User: What is the target, and where does the binder sit on it? These are the sequences.

Target: MKITLKFYSSLSDFLPDDAKKNVGEMDFADNASAQDVVNRLGIAMKMVHLTLVNGVYVAPSDLAAQALKEGDTLAMWPPLAGG

Starting binder: EKYFSAKEALKFIEKVVKESEEALKVFEKALKEAEEYPDMTEAEKANFIIDHLRHFMAKKGVVVDLKEIVSKNGKVSKNGILKLLKQ

Predicted structure:
């Protein structure tokens, strides 16, 4: 299944090389979770903060329970500086 | 309990933060930053701005979990916003 990735600030460094600014696409196994995306891309959990699937907030502890489907958008922002 | 769409939430937040010079600056900076990304949806903008305000308020000793403000169905709680900003 194909997932749209919208990674902001320092997280954009984890996007595939053909990404356009903060937006990229990747193929994942069917029924992959938001946690599976984070794991595959090597994103440390300390960098997981604000995560949205199709505009709906998913807490860091809920990423493993969040199944993704074809055409889903996963948006992620890292923790804010200074706090 | 009143729930807002993303657009309604942003209008309400702007109205509330106008009473605080510091909170208004945080709101305006976050909004300007969000507008640099034309692909950012209204829902993404609302969550992003709420998160910035939550971060600011946490530094002032007011801690409100994002789950209390943004719901699993994508709506925004009016009472959640007030709990965050009217301390």
């Amino acid at each position: 299944m194909k997932i749209t990735l919208k990674f902001y600030s320092s997280l954009s460094d984890f996007l595939p090389d053909d990404a356009k600014k903060n937006v990229g696409e990747m193929d994942f196994a069917d029924n992959a979770s938001a946690q599976d995306v984070v794991n595959r891309l090597g994103i440390a959990m300390k960098m997981v903060h604000l995560t949205l699937v199709n505009g709906v907030y998913v807490a860091p502890s809920d990423l493993a329970a969040q199944a993704l489907k074809e055409g889903d958008t996963l948006a992620m922002w890292p923790p804010l500086a200074g706090g | 309990e009143k729930y807002f769409s993303a657009k309604e939430a942003l209008k309400f937040i702007e109205k509330v933060v106008k009473e605080s010079e510091e909170a208004l600056k945080v709101f305006e900076k976050a909004l300007k930053e969000a507008e640099e990304y034309p692909d950012m949806t209204e829902a993404e903008k609302a969550n992003f701005i709420i998160d910035h305000l939550r971060h600011f308020m946490a530094k002032k000793g007011v801690v409100v979990d994002l789950k209390e403000i943004v719901s699993k169905n994508g709506k925004v709680s009016k009472n959640g916003i007030l709990k965050l900003l009217k301390q």

Advisor: The target is the sulfur carrier subunit of molybdopterin synthase from Alphaproteobacteria. Its site centres on strands bearing K6, Y8, H49, L50, L52 and W77, bordered by loops containing K21, N22, G55, Y57 and L80. All structures and outcomes here are computed predictions rather than experimental measurements.

The 87-residue minibinder lays helix 3 across the site. Binder E44 forms a salt bridge with target K6, N47 rests against target L50 and L52, F48 meets target W77, and D51 hydrogen-bonds to target H49. In the preceding binder loop, Y37 and M40 contact target Y8; in the following one, L66 and V70 contact target Y57. Each candidate is built from and compared with the template, meaning the best design so far.

User: What does the binder replacement D39S do?

Advisor: Predicted binding is stronger, and D39S enters the template. This loop position keeps its backbone hydrogen bond to target K6, while trading its other contact with K6 for a hydrogen bond to target N22. Binder E44 also gains a hydrogen bond to target Y8 and contact with A75. The smaller, uncharged serine may let this region settle more closely.

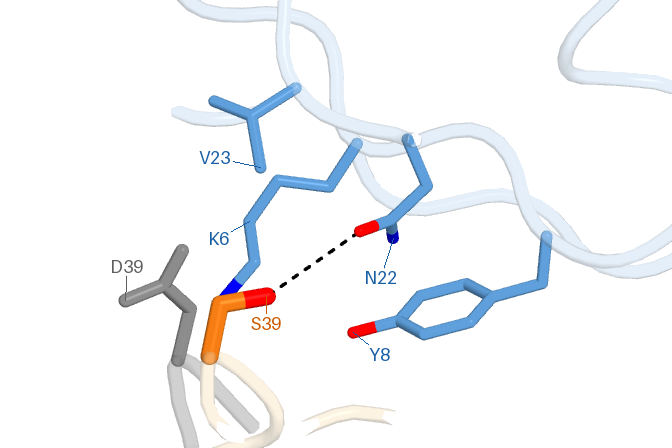
D39S beside target K6, Y8, N22 and V23, with the old side chain gray, the new one orange and target residues blue. Each close-up shows one of several predicted models, with close polar atoms joined by dashes; a bond that most other predictions lack is treated as absent in the text.

User: How does N47Y fare, in helix 3?

Advisor: It underperforms badly in silico. Tyrosine touches target L50 and L52 as asparagine does, but binder A43, E44 and V70 lose contact with target G55, A75 and Y57, respectively. The larger side chain probably props the surfaces apart. The template keeps N47.

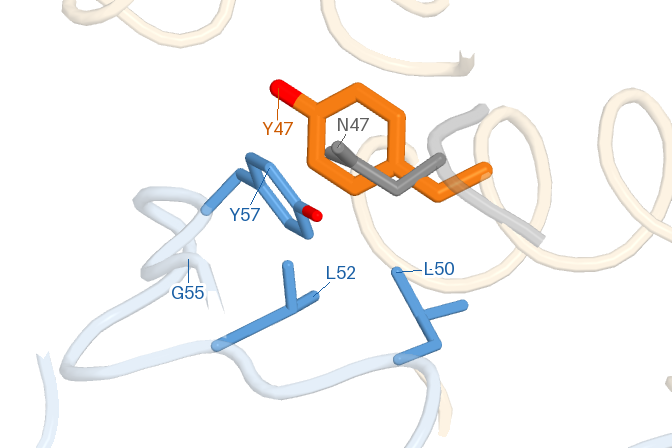
N47Y with target L50, L52, G55 and Y57.

User: What about L24K+M57K?

Advisor: The pair is predicted to improve binding, and both are carried forward. Neither position, in binder helices 2 and 3, has a steady target contact before or after, so the interface does not explain the gain. Lysines may suit the binder's own surface better than hydrophobic residues, but their separate contributions are unknown.

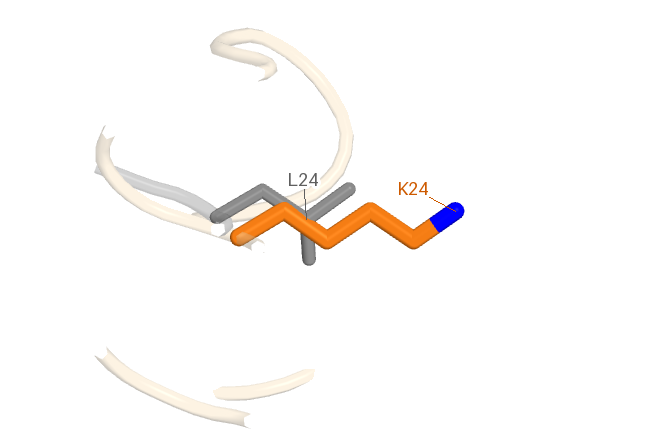
L24K, with no target residue near enough to draw.

User: And N47Y on this updated template?

Advisor: Predicted binding is much weaker, so it is dropped. Position 47 still meets target L50 and L52, while binder A43 leaves target G55, E44 no longer nestles against target K6, and K67 leaves target Y57. Again, the losses fall on other residues.

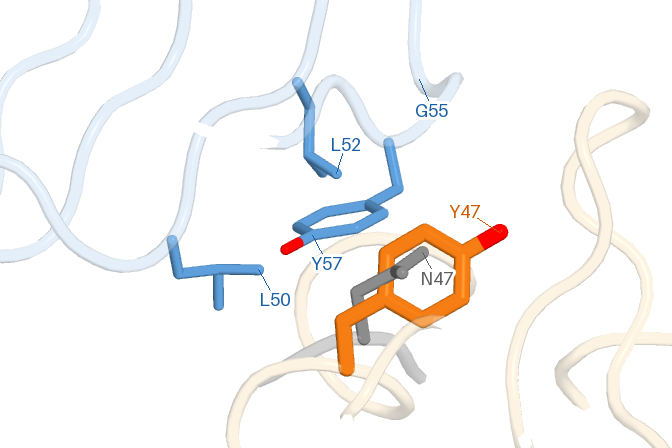
N47Y near target L50, L52, G55 and Y57.

User: What happens with L66M?

Advisor: This candidate outperforms the template in silico and takes its place. Both leucine and methionine at this loop position lie against target Y57. Methionine's flexible, sulfur-containing chain may fit the aromatic ring better, although the unchanged contact partner leaves that a guess.

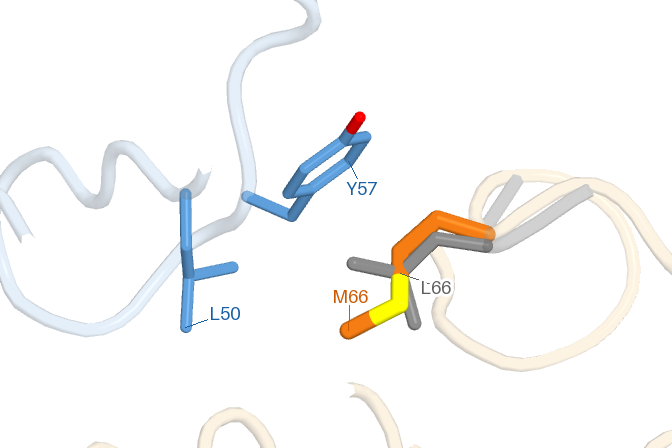
L66M beside target L50 and Y57.

User: How about F4L+N47Y?

Advisor: Together they are predicted to impair binding severely, and neither is kept. Binder loop position 4 has no lasting target contact in either form. Y47 retains target L50 and L52, but binder A43, E44 and K67 part from target G55, A75 and Y57, respectively. This resembles N47Y alone, so little can be said about F4L.

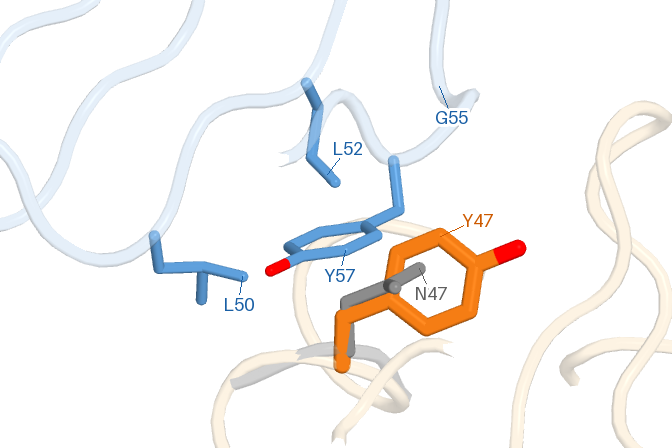
N47Y from F4L+N47Y, with target L50, L52, G55 and Y57.

User: What does N47Y do alone, now that M66 is present?

Advisor: It underperforms by a wide margin in silico, so the tyrosine suffices without F4L. Contact with target L50 and L52 persists, and binder S39 recovers a hydrogen bond to target N22 that the current template lacks. However, binder A43 loses target G55, and E44 sits less closely against target K6 and A75. The template stands.

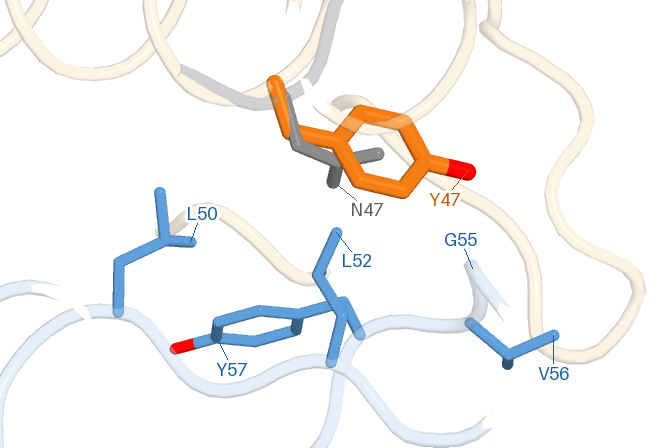
N47Y among target L50, L52, G55, V56 and Y57.

User: And N47F?

Advisor: Predicted binding is far weaker, and N47 stays. Phenylalanine reaches the same target leucines, while binder A43 and K67 lose target G55 and Y57. Since phenylalanine lacks tyrosine's hydroxyl, the likely problem is the bulky ring or the loss of asparagine's amide. A hydrophobic patch does not necessarily have room for a large hydrophobic partner.

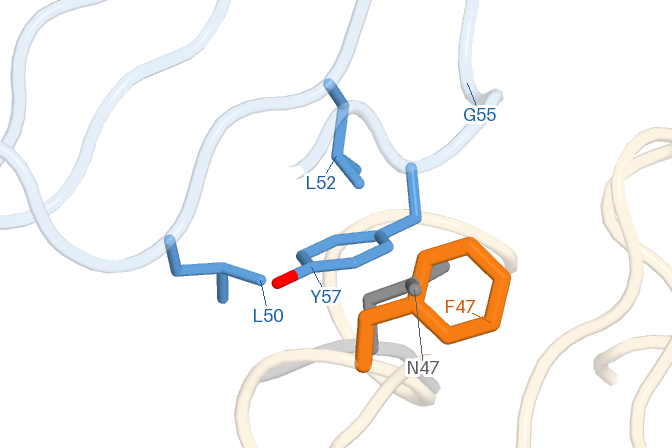
N47F with target L50, L52, G55 and Y57.

User: What does K15E do in helix 1?

Advisor: Predicted binding is about the same, so the template keeps K15. Neither side chain steadily touches the target, which may be why even a charge reversal matters little.

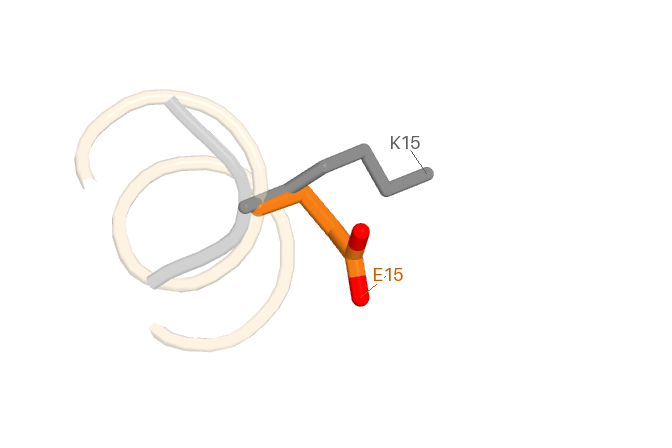
K15E, with no target residue within drawing range.

User: And K86L, near the binder's C-terminus?

Advisor: It performs on a par with the template in silico and is not adopted. This loop position has no consistent target contact with either residue, so the added hydrophobic surface apparently finds no partner.

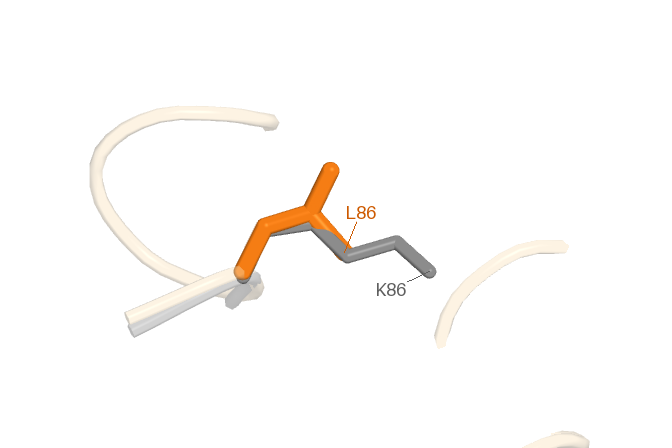
K86L, with no target residue close enough to show.

User: What comes of N47Y+R54M?

Advisor: The combination is predicted to impair binding greatly and is discarded. Position 54 in helix 3 makes no steady target contact as arginine or methionine. Y47 stays against target L50 and L52, while binder A43 and K67 again separate from target G55 and Y57. R54M does not rescue the tyrosine.

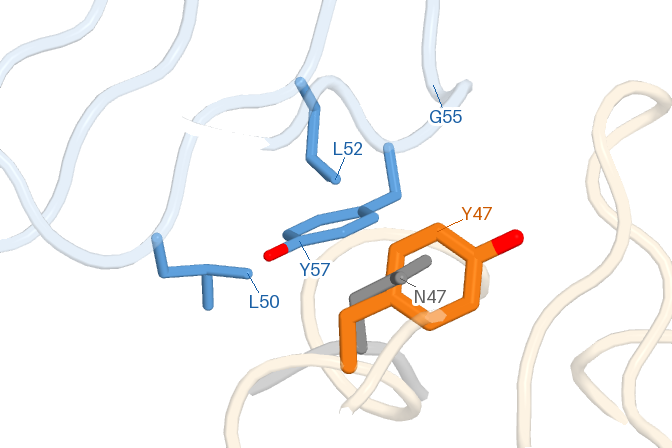
N47Y from N47Y+R54M, with target L50, L52, G55 and Y57.

User: How does M40E+M66R do?

Advisor: Predicted binding is far weaker, and both methionines stay. In the template, binder M40 lies against target Y8 and W77, and binder M66 against target Y57. The candidate cannot be placed reliably on the target, so its contacts are unknown. Charged groups probably suit these aromatic surfaces poorly, but this pair cannot show which replacement is responsible.

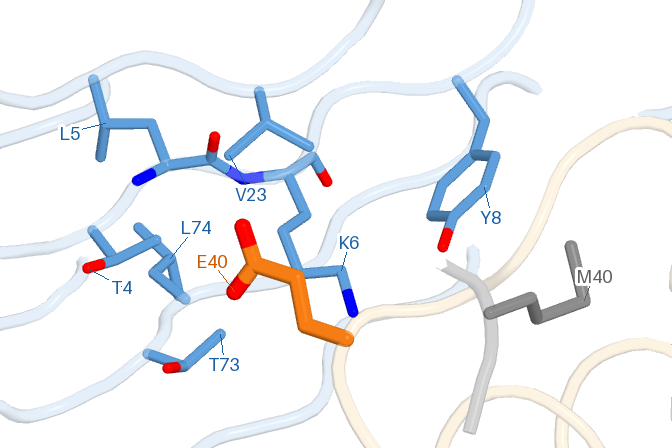
M40E, with the variant overlaid on the earlier design's pose, near target residues including K6, Y8, V23 and T73.

User: What about P38F?

Advisor: It underperforms heavily in silico, so P38 remains. The loop proline only grazes target K21, and phenylalanine finds no steady contact. Binder E36 gains contact with target Y8 but loses its backbone hydrogen bond to K21, and binder Y37 loses both Y8 and K21. Proline's restricted backbone probably shapes the loop so that its neighbours reach the target.

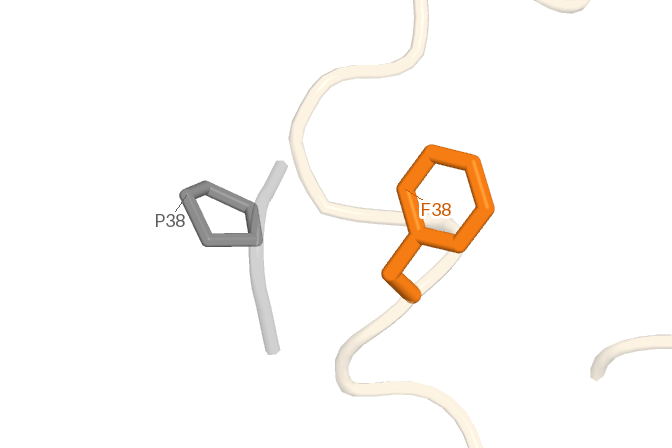
P38F, with the old binder overlaid on the new pose and no target residue near enough to draw.

User: What is the result of N47Y+K67S?

Advisor: Predicted binding is much weaker, and the template is unchanged. Y47 keeps target L52, loses L50 and hydrogen-bonds to the backbone of target G55. In the loop, S67 lacks the lysine's contact with target Y57 and its salt bridge to target D62. Binder S39 gains a hydrogen bond to target N22, but A43 and E44 lose target G55 and A75. The new hydrogen bonds evidently do not compensate, and the separate cost of K67S is unknown.

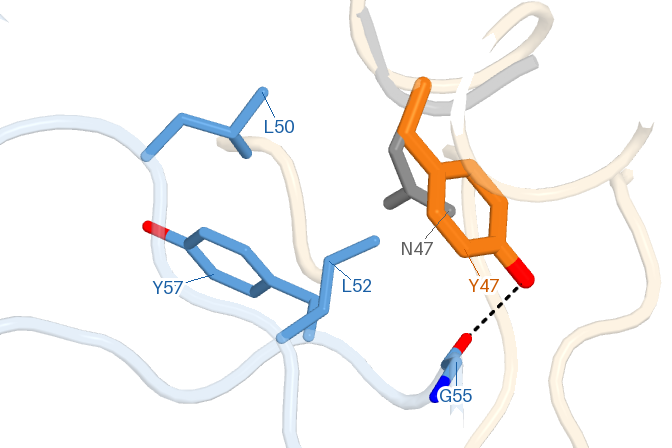
N47Y from N47Y+K67S, with target L50, L52, G55 and Y57.

User: And E36M, in helix 2?

Advisor: It leaves predicted binding essentially unchanged and is not carried forward. Both residues make a backbone hydrogen bond to target K21, which plausibly depends little on the side chain.

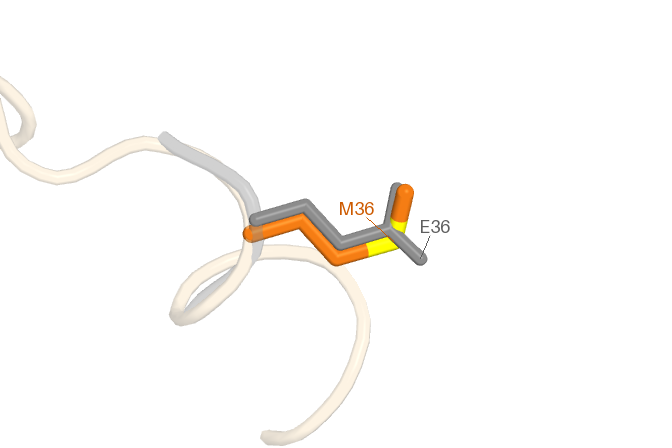
E36M, with no target residue close enough to be drawn.

User: What does K59H do?

Advisor: The candidate roughly matches the template in silico, so K59 stays. Lysine at this helix 3 position brushes target G83, and histidine brushes G82 instead. Such marginal contact with the target's tail probably contributes little either way.

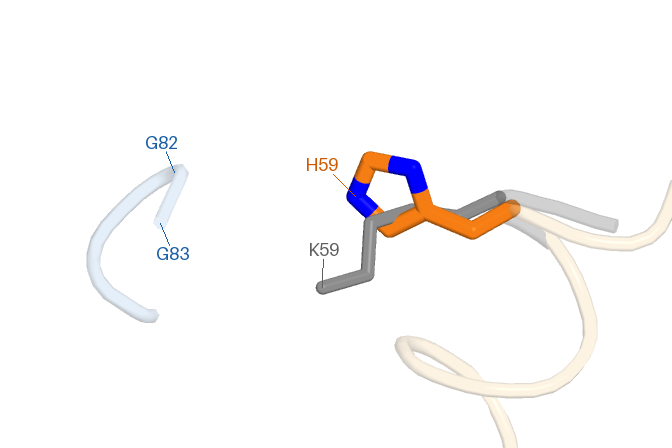
K59H beside target G82 and G83.

User: How does M40E fare by itself?

Advisor: It is predicted to impair binding sharply and is rejected. Where methionine rests on target Y8 and W77, glutamate leaves the binder without a dependable placement. M40E is therefore damaging without M66R, probably because burying a carboxylate against aromatic rings is costly. The effect of M66R alone remains unknown.

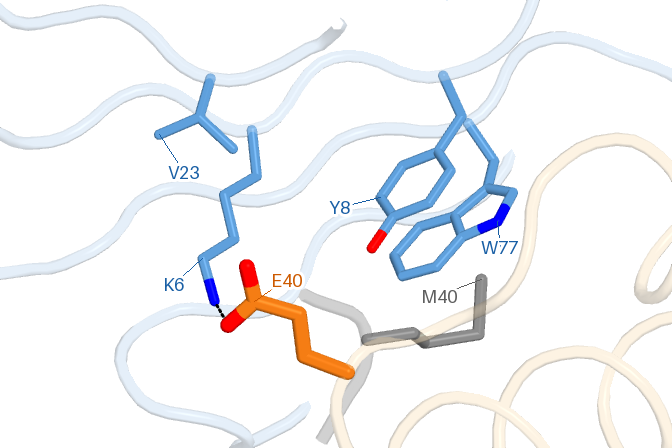
M40E with target K6, Y8, V23 and W77.

User: What about E44K?

Advisor: Predicted binding is far weaker, so E44 is retained. This helix 3 glutamate pairs with target K6, hydrogen-bonds to Y8 and touches L52, A75 and W77. With lysine, no trustworthy arrangement of the complex emerges. The reversal likely turns attraction to target K6 into repulsion.

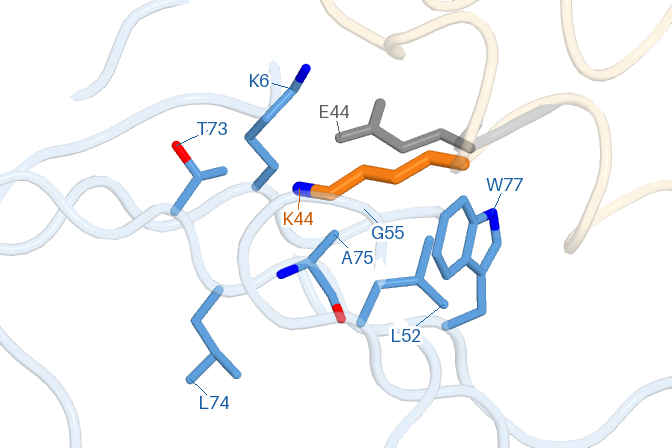
E44K, with the variant overlaid on the earlier design's pose, near target residues including K6, L52, A75 and W77.

User: And F48M?

Advisor: There is no appreciable change in predicted binding, and the template keeps F48. Methionine at this helix 3 position still meets target W77, although binder M40 loses its own contact with that tryptophan. A hydrophobic side chain seems sufficient here, even without a ring.

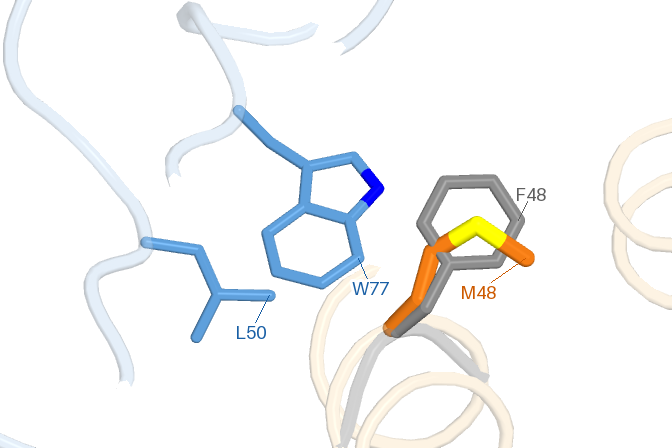
F48M beside target L50 and W77.

User: Which design is best overall?

Advisor: It is the template carrying L24K+D39S+M57K+L66M, whose predicted binding is far stronger than the starting binder's and whose interface is modelled with confidence.

Final binder: EKYFSAKEALKFIEKVVKESEEAKKVFEKALKEAEEYPSMTEAEKANFIIDHLRHFKAKKGVVVDMKEIVSKNGKVSKNGILKLLKQ

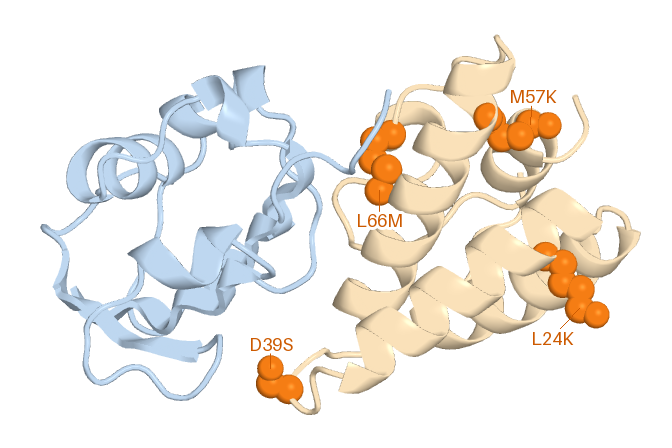
The whole final complex, with the target pale blue, the binder pale orange and side chains that differ from the start as orange spheres.

User: What does this target want from a binder?

Advisor: The predictions favor a helix seated closely on the target's strands, supported by a loop at either end. At the centre, they favor an acidic residue at binder position 44 facing target K6 and Y8, a compact asparagine at 47 against target L50 and L52, and a hydrophobic residue at 48 on target W77, where phenylalanine and methionine do similarly.

In the binder's loops, they favor proline at 38, a small polar serine at 39, methionine at 40 against target Y8 and W77, and methionine over leucine at 66 against target Y57. Binder Y37, A43, D51, H52, H55, K67 and V70 also line the modelled interface, but none is varied alone, so their preferences remain open. Lysines at 24 and 57 are favored as a pair despite making no steady target contact, while the replacements at 15, 36, 59 and 86 make little difference.

The predictions argue against an aromatic ring at binder position 47, a negative charge at 40, a positive charge at 44, and exchanging the proline at 38 for phenylalanine. They favor side chains that suit the local chemistry while letting their neighbours stay in contact with the target.